# A Nanobody Against a RelE/ParE Family Toxin: Mutations at the Interface

The target is a RelE/ParE family toxin of a type II toxin-antitoxin system from an unclassified *Caulobacter*. Toxins of this family are normally held in check by a partner antitoxin. The structures and the binding verdicts here are computed predictions; nothing has been measured.

Target: MSFTVSVSARAQTDVRRLDVQLSAHSPRAAARLGLLLENALDSLVEAPMRGRLVGRTAREINIPFGRSGYIIRYRVSGRRVIVTRIWHGLEDREP

The binder is a nanobody, numbered sequentially along its chain.

Starting nanobody: QVQLVESGGGLVQAGGSLRLSCAASGRTSSIRRMGWFRQAPGKEREFVAVVSVLLGLPDYAHSVKGRFTISRDNAKNTVYLQMNSLKPEDTAVYYCAVKLRHRGPGGWYYWGQGTQVTVSS

Computed backbone of the complex, before any changes:
């Protein structure tokens, strides 16, 4: 029923980069993004399979934000959800 | 339920540094924010710093930005407050607090018993 959600070191670095980028344009928008990301990650505790499958075990959810959005990539292993990457929807996705 | 144990308070001269620790135990998997508040004699309890458990993003009261740093050890459910360039105005009882997974509008925090920080001029 409930899963444990964790965020990898790489994904935490992604979050800090995205926060810095958005804060440079609008501190309020960055704060709002933080809340949306936290809510999305928290939803995976009870709905770990909500994201579309994009590989053998990798899944993604899209978080609408303004004219584009953010993408959360995660995997599910046993009763754990591990967030591996977070990108702005228009940026290059490094493996 | 969540139990919080603070440590690291003490007496320090102005300009000095202290590092506070807060260890959480119990039902820690539902913790979403960990942070610090403080209360000086005769004043209301005020926000100092917080960090998001899932995102690792910190936030600070204006009065402590640049001087205080909040960090978290994910493996130990422990949050730290590094306090540099301390001023007499920082004298207060410092409380660790946590906010759990959303349970409705507003949410709420569990609180520690507090640790005294005294900054002499």
């Amino acid at each position: 029923m409930s899963f444990t959600v964790s965020v990898s070191a790489r994904a935490q670095t992604d979050v800090r980069r995205l926060d810095v980028q958005l804060s440079a344009h609008s501190p309020r928008a960055a704060a709002r993004l933080g809340l949306l990301l936290e809510n999305a990650l928290d939803s995976l505790v009870e709905a770990p399979m909500r994201g579309r499958l994009v590989g053998r075990t990798a899944r993604e959810i899209n978080i609408p934000f303004g004219r584009s959005g953010y993408i959360i990539r995660y995997r599910v292993s046993g009763r754990r959800v591990i967030v591996t990457r977070i990108w702005h929807g228009l940026e290059d996705r490094e493996p | 339920q969540v139990q919080l144990v603070e440590s690291g308070g003490g007496l320090v001269q102005a300009g000095g540094s202290l590092r506070l620790s807060c260890a959480a135990s119990g039902r820690t998997s539902s913790i979403r924010r960990m942070g610090w508040f403080r209360q000086a004699p005769g004043k209301e309890r005020e926000f100092v710093a917080v960090v998001s458990v899932l995102l690792g993003l910190p936030d600070y009261a204006h009065s402590v930005k640049g001087r205080f740093t909040i960090s978290r050890d994910n493996a130990k459910n422990t949050v730290y407050l590094q306090m540099n360039s301390l001023k007499p105005e920082d004298t207060a009882v410092y409380y660790c607090a946590v906010k759990l997974r959303h349970r409705g509008p507003g949410g709420w925090y569990y609180w520690g018993q507090g640790t005294q920080v005294t900054v002499s001029s």

In the starting model, the nanobody sits mainly on helical residues of the target. In CDR1, R32 forms a salt bridge with the target's D42, and R33 forms one with E38. In CDR2, L54 packs against L41, L55 lies over V15, G34, L37 and E38, and L57 covers V15, R16 and D19. From CDR3, R101 packs on D42 and V45 and forms a salt bridge with D42. The site is therefore a greasy patch with acidic residues beside it.

Each variant below is compared with the running best, which it replaces only if it ranks higher.

## S52->D + P105->V

This variant ranks far worse than the starting design. S52, in CDR2, makes only slight contact with the target's E38, and P105, in CDR3, has no steady contact. With both mutations the model finds no dependable pose, so the new contacts cannot be read. Aspartate near E38 would set two negative charges close together, a plausible cause of trouble, though the effect of P105->V is not separated.

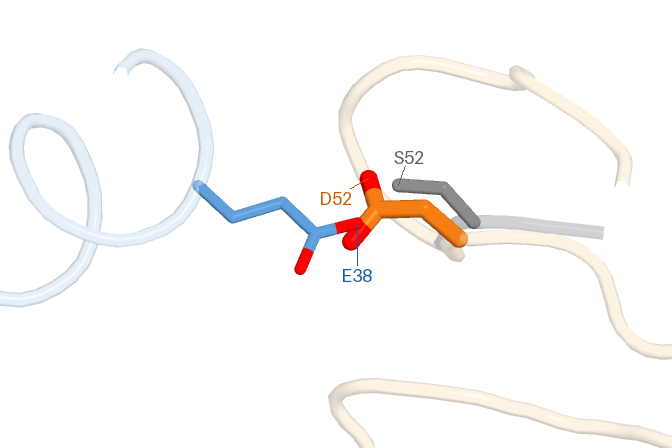
Close-up of S52->D, with the old side chain gray, the new one orange and the target's E38 blue. These views use one predicted model apiece and draw its polar contacts as dashes; the text goes by what most predictions agree on, which may be fewer bonds.

## R32->W + S52->A

The pair is predicted to be strongly deleterious against the starting design. R32 in CDR1 begins with a salt bridge to the target's D42, while S52 only grazes E38. No reliable pose emerges for the variant. Tryptophan is large but uncharged, so it cannot replace the salt bridge; that loss probably contributes, with the share of S52->A unknown.

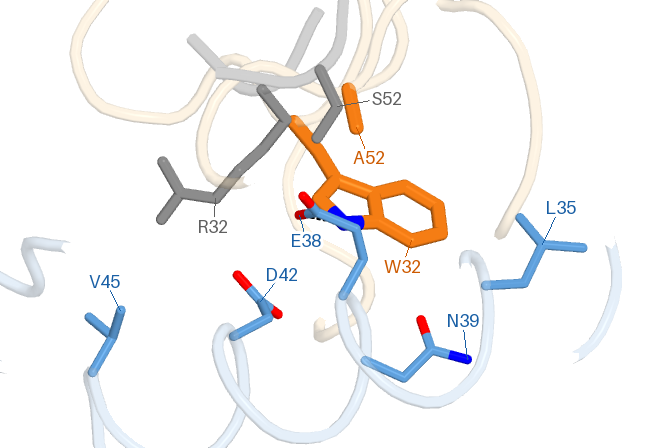
Close-up of R32->W and S52->A, with the target's L35, E38, N39, D42 and V45.

## S52->W + Y109->K

This variant scores above the starting design and becomes the running best. Where S52 had little contact, W52 packs on the target's G34, L35 and E38. Position 109, in CDR3, has no steady target contact before or after. G56 also gains a backbone hydrogen bond to R16, while L55 no longer packs on E38. The broad aromatic surface of W52 is a likely source of the predicted gain, but K109 arrives with it and may matter too.

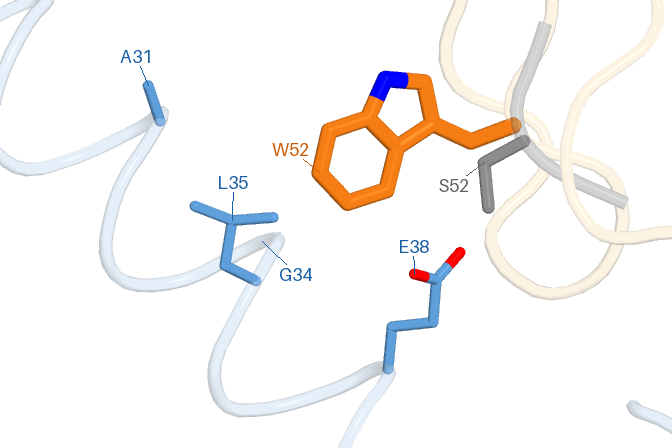
Close-up of S52->W, with the target's A31, G34, L35 and E38.

## R33->Y + G56->S

Measured against the new running best, this pair ranks far worse. R33 gives up its salt bridge with the target's E38, and Y33 merely brushes L35. In CDR2, the backbone hydrogen bond from G56 to R16 disappears, leaving S56 with slight contact to Q12. L54 moves its backbone hydrogen bond from Q12 to E38 and packs on E38 and D42, which does not rescue the ranking. Tyrosine lacks the positive charge that suits E38, a probable part of the loss.

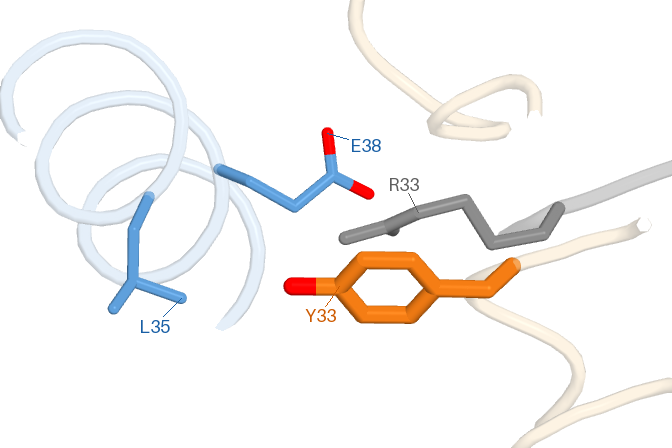
Close-up of R33->Y, with the target's L35 and E38.

## R32->Q + R33->Q

The double change in CDR1 is predicted to be strongly deleterious relative to the running best. Before it, R32 packs on and forms a salt bridge with the target's D42, and R33 forms a salt bridge with E38. Afterwards the model gives no trustworthy pose. Glutamine is polar but neutral, so both salt bridges become impossible; this is a reasonable explanation, although the two positions are not tested apart.

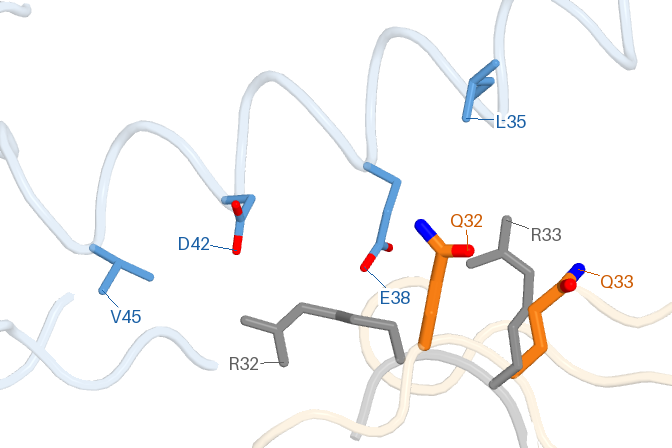
Close-up of R32->Q and R33->Q, with the target's L35, E38, D42 and V45.

## L55->Y + G56->M

The variant ranks worse than the running best. Y55 keeps the leucine's packing on the target's V15, G34 and L37, adds E38 and L41, and forms a hydrogen bond to the backbone of G34. M56 packs on Q12, but the backbone hydrogen bond from position 56 to R16 is gone, as is the one from L54 to Q12. More side-chain contact at position 55 thus coincides with a lower ranking. The lost backbone bonds may be part of the cost.

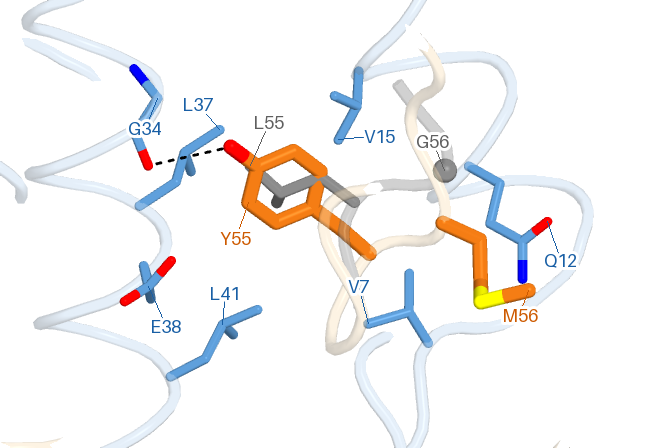
Close-up of L55->Y and G56->M, with the target's V7, Q12, V15, G34, L37, E38 and L41.

## W52->D + P105->V

Against the running best, this variant scores far below. W52 had been packing on the target's G34, L35 and E38; P105 had no steady contact. The mutated nanobody has no pose that can be relied on. Aspartate removes the aromatic surface and puts a negative charge near E38, which fits the poor ranking, but P105->V remains a possible contributor.

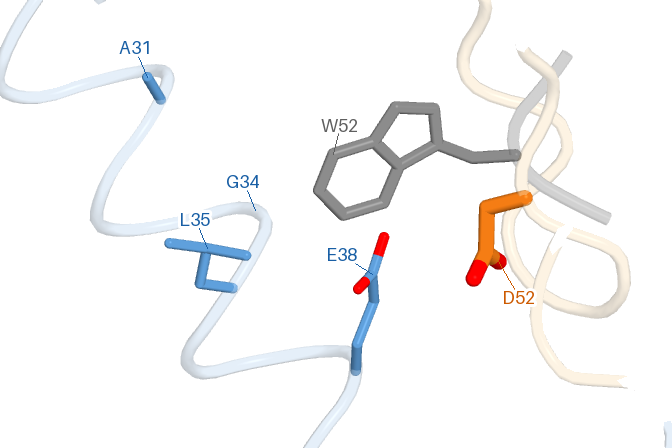
Close-up of W52->D, with the target's A31, G34, L35 and E38.

## V53->K + L55->M

These CDR2 mutations are together predicted to be deleterious compared with the running best. K53 has no steady target contact, where V53 touched Q12 lightly. M55 still packs on the target's V15, G34 and L37, and adds E38. Elsewhere, R72 gains a hydrogen bond to Q12 and R101 a salt bridge with E46, while L54 loses its backbone hydrogen bond to Q12. The contacts do not clearly explain the lower ranking.

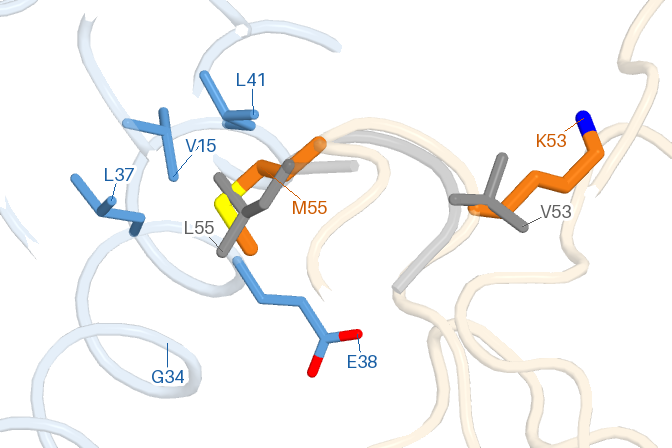
Close-up of V53->K and L55->M, with the target's V15, G34, L37, E38 and L41.

## R33->H + L54->V

The result is far worse than the running best. R33 had its salt bridge with the target's E38, and L54 packed on V7 and L41 with a backbone hydrogen bond to Q12. The variant yields no dependable pose. Valine offers less greasy surface than leucine, and histidine is less reliably charged than arginine; either could hurt, and the pair does not say which does.

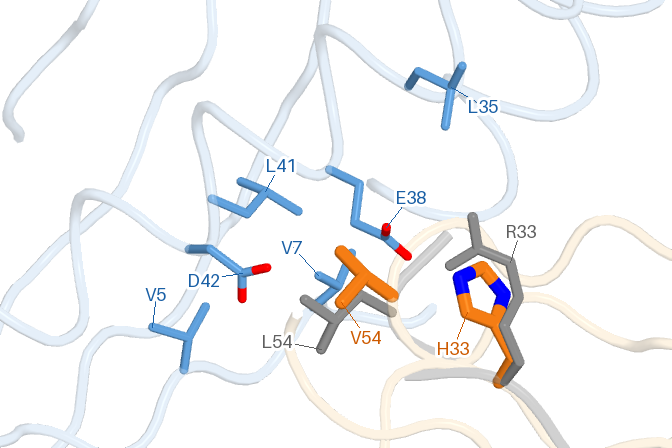
Close-up of R33->H and L54->V, laid onto the earlier design's pose, with the target's V5, V7, L35, E38, L41 and D42.

## L54->W + G104->P

Here the variant ranks better than the running best and takes its place. W54 packs on the target's V5, V7, E38, L41, D42 and V45, and its side chain forms a hydrogen bond to the backbone of V5. The backbone hydrogen bond to Q12 remains. P104, in CDR3, has no steady target contact, just like the glycine before it. The larger aromatic surface of W54 probably helps, though an indirect effect of P104 cannot be excluded.

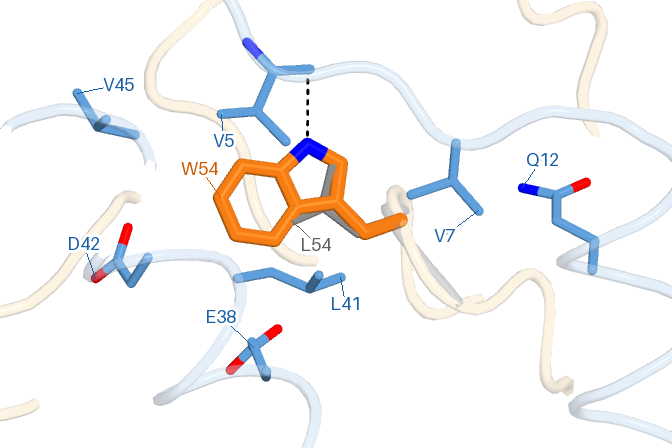
Close-up of L54->W, with the target's V5, V7, Q12, E38, L41, D42 and V45.

## W54->R + P105->V

This variant scores far below the running best. R54 gives up most of the tryptophan's packing, keeping L41, but forms salt bridges with the target's E38 and D42 and retains the backbone hydrogen bond to Q12. R33 loses its salt bridge with E38, and L55 its packing on V15. V105, like P105, has no steady contact. The arginine's charge suits its acidic neighbors, so the contacts at position 54 alone do not account for so large a drop.

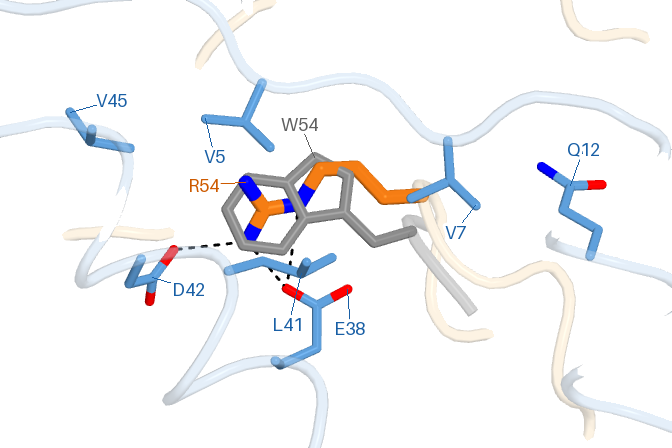
Close-up of W54->R, with the target's V5, V7, Q12, E38, L41, D42 and V45.

## W54->R + G107->V

Relative to the same running best, this combination is predicted to be deleterious. R54 again has salt bridges with the target's E38 and D42, packing on L41 and a backbone hydrogen bond to Q12. R33 again loses its salt bridge with E38, and R101 stops packing on V45. Position 107, in CDR3, has no steady target contact with either residue. The new salt bridges may not repay the lost aromatic packing, but the role of V107 is unclear.

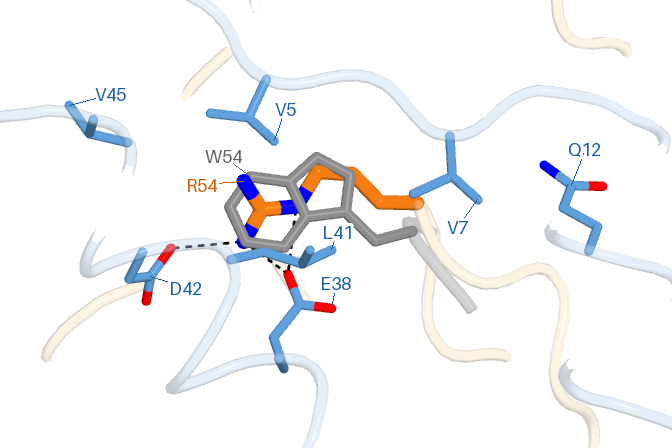
Close-up of W54->R from the pair with G107->V, with the target's V5, V7, Q12, E38, L41, D42 and V45.

## W52->L + L57->Y

The pair ranks far worse than the running best. L52 packs only on the target's E38, losing the tryptophan's hold on G34 and L35. Y57 gains a hydrogen bond to D19 and still packs on it, but no longer covers V15. Leucine is smaller than tryptophan and has no aromatic ring, so reduced coverage at position 52 is a likely factor, alongside the loss of greasy contact at 57.

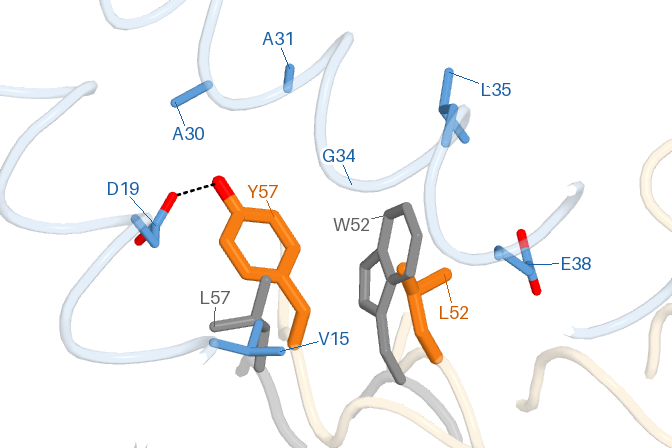
Close-up of W52->L and L57->Y, with the target's V15, D19, A30, A31, G34, L35 and E38.

## W54->R + K99->E

This variant ranks above the running best and replaces it. R54 has salt bridges with the target's E38 and D42, packs on L41 and keeps its backbone hydrogen bond to Q12. L55 now packs on E38, H102 on D42 and P105 on L35, while R32 and R33 lose their salt bridges. Position 99, in CDR3, has no steady target contact before or after. Since R54 makes the same contacts in lower-ranked pairs, its salt bridges alone do not explain the gain; E99 may act indirectly.

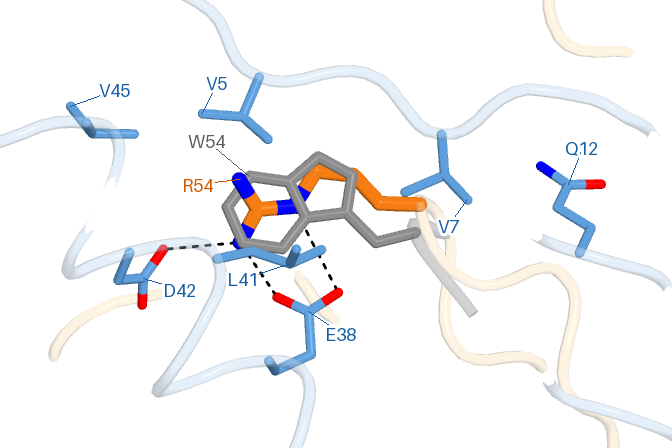
Close-up of W54->R from the pair with K99->E, with the target's V5, V7, Q12, E38, L41, D42 and V45.

## L55->Y + R101->M

Compared with the running best, the variant is predicted to be strongly deleterious. L55 had packed on the target's V15, G34, L37 and E38, while R101 held salt bridges with E38 and D42. No credible pose remains to show what replaces them. Methionine carries no charge and cannot form those salt bridges, a probable contributor, but Y55 changes the greasy patch at the same time.

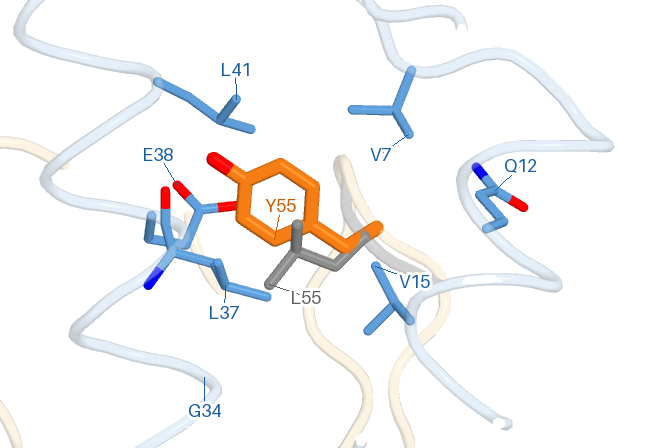
Close-up of L55->Y, laid onto the earlier design's pose, with the target's V7, Q12, V15, G34, L37, E38 and L41.

## W52->H + R54->N

The variant falls far below the running best. H52 still packs on the target's G34 and E38 and adds a hydrogen bond to E38, but loses L35. N54 keeps only the backbone hydrogen bond to Q12; the salt bridges with E38 and D42 and the packing on L41 vanish. Asparagine is short and neutral, so the lost charge pairing likely weighs on the prediction, together with the smaller ring at position 52.

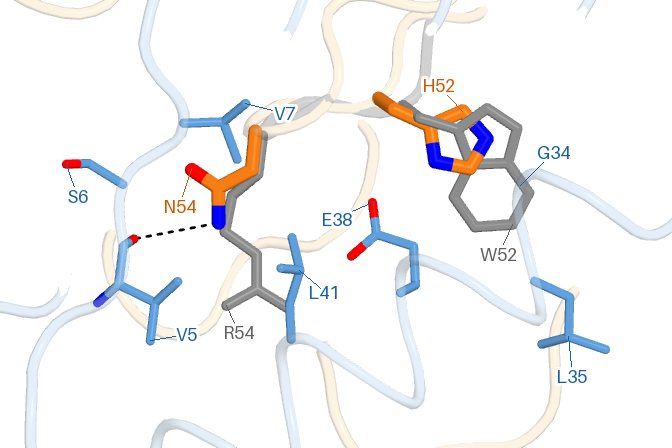
Close-up of W52->H and R54->N, with the target's V5, S6, V7, G34, L35, E38 and L41.

## W52->A + L57->M

This pair scores far below the running best. A52 has only slight contact with the target's E38 in place of packing on G34, L35 and E38. M57 retains V15 and D19 and adds G34. L55 gains L41 but loses G34, and the backbone hydrogen bond from G56 to R16 is lost. Because position 57 keeps its contacts, the missing aromatic surface at 52 is the likelier cause, though not an isolated one.

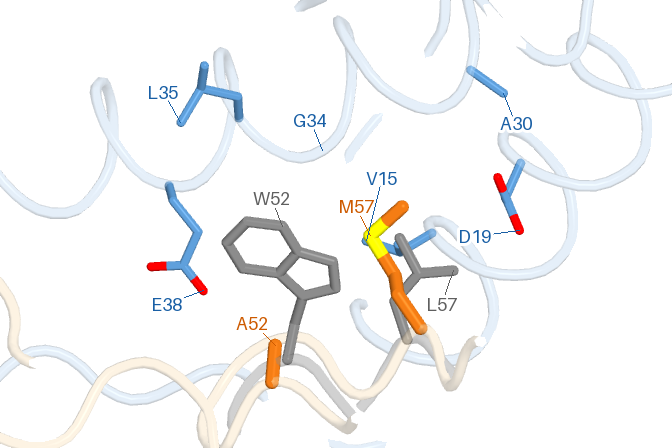
Close-up of W52->A and L57->M, with the target's V15, D19, A30, G34, L35 and E38.

## R54->Q + L55->V

The outcome is far worse than the running best. Q54 forms a hydrogen bond to the target's E38 and still packs on L41, but loses both salt bridges and the backbone hydrogen bond to Q12. V55 packs only on V15, having lost G34, L37 and E38. A neutral residue at 54 and a smaller one at 55 both plausibly weaken the predicted interface; their shares cannot be divided.

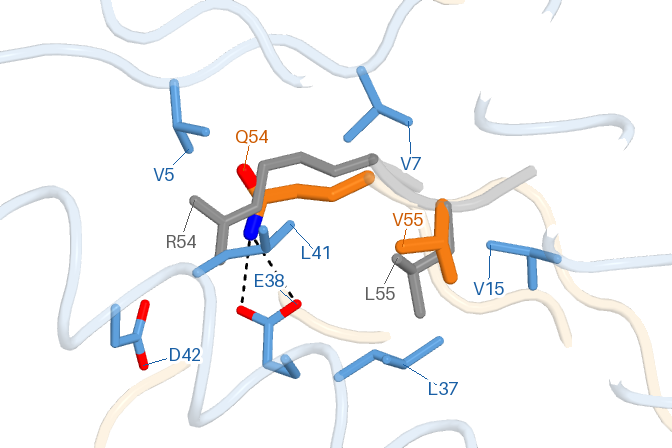
Close-up of R54->Q and L55->V, with the target's V5, V7, V15, L37, E38, L41 and D42.

## The Best Design

The best design is the variant that introduced W54->R + K99->E. Relative to the start it carries S52->W + L54->R + K99->E + G104->P + Y109->K, and it is predicted to rank far above it.

Best nanobody: QVQLVESGGGLVQAGGSLRLSCAASGRTSSIRRMGWFRQAPGKEREFVAVVWVRLGLPDYAHSVKGRFTISRDNAKNTVYLQMNSLKPEDTAVYYCAVELRHRPPGGWKYWGQGTQVTVSS

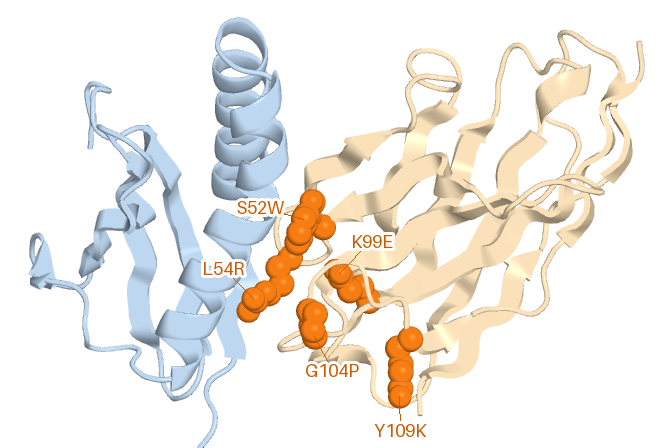
The whole complex, with the target pale blue, the nanobody pale orange and the side chains that differ from the start shown as orange spheres.

## What This Target Wants from a Binder

The predictions favor a CDR2 that covers the greasy helical patch, flanked by positive charge facing the target's E38 and D42. Position 52 favors tryptophan, packed on G34, L35 and E38; aspartate, alanine, leucine and histidine all appear in lower-ranked pairs. Position 54 favors a large side chain that packs broadly, as tryptophan does, or an arginine that pairs with E38 and D42. Arginine ranks higher only alongside E99, however, and valine, asparagine and glutamine do poorly in their pairs.

Leucine is the favored residue at 55 and 57, over V15 and its neighbors. Extra contacts from tyrosine or methionine at 55 bring no better ranking. Glycine at 56 is worth keeping: its backbone hydrogen bond to R16 is lost with serine or methionine.

Arginine is also the prudent choice at 32, 33 and 101, since every pair that replaces one ranks lower. Yet R32 and R33 lack their original salt bridges in the best design, so their exact role is uncertain.

The predictions advise against negative charge at 52, near E38, and against neutral replacements for the arginines. They also disfavor P105->V, which ranks far worse in every pair tried, for reasons the contacts do not show. E99, P104 and K109 belong to the best design without steady target contacts, so their value remains an open question. As the mutations came in pairs, all these preferences are guides, not isolated effects.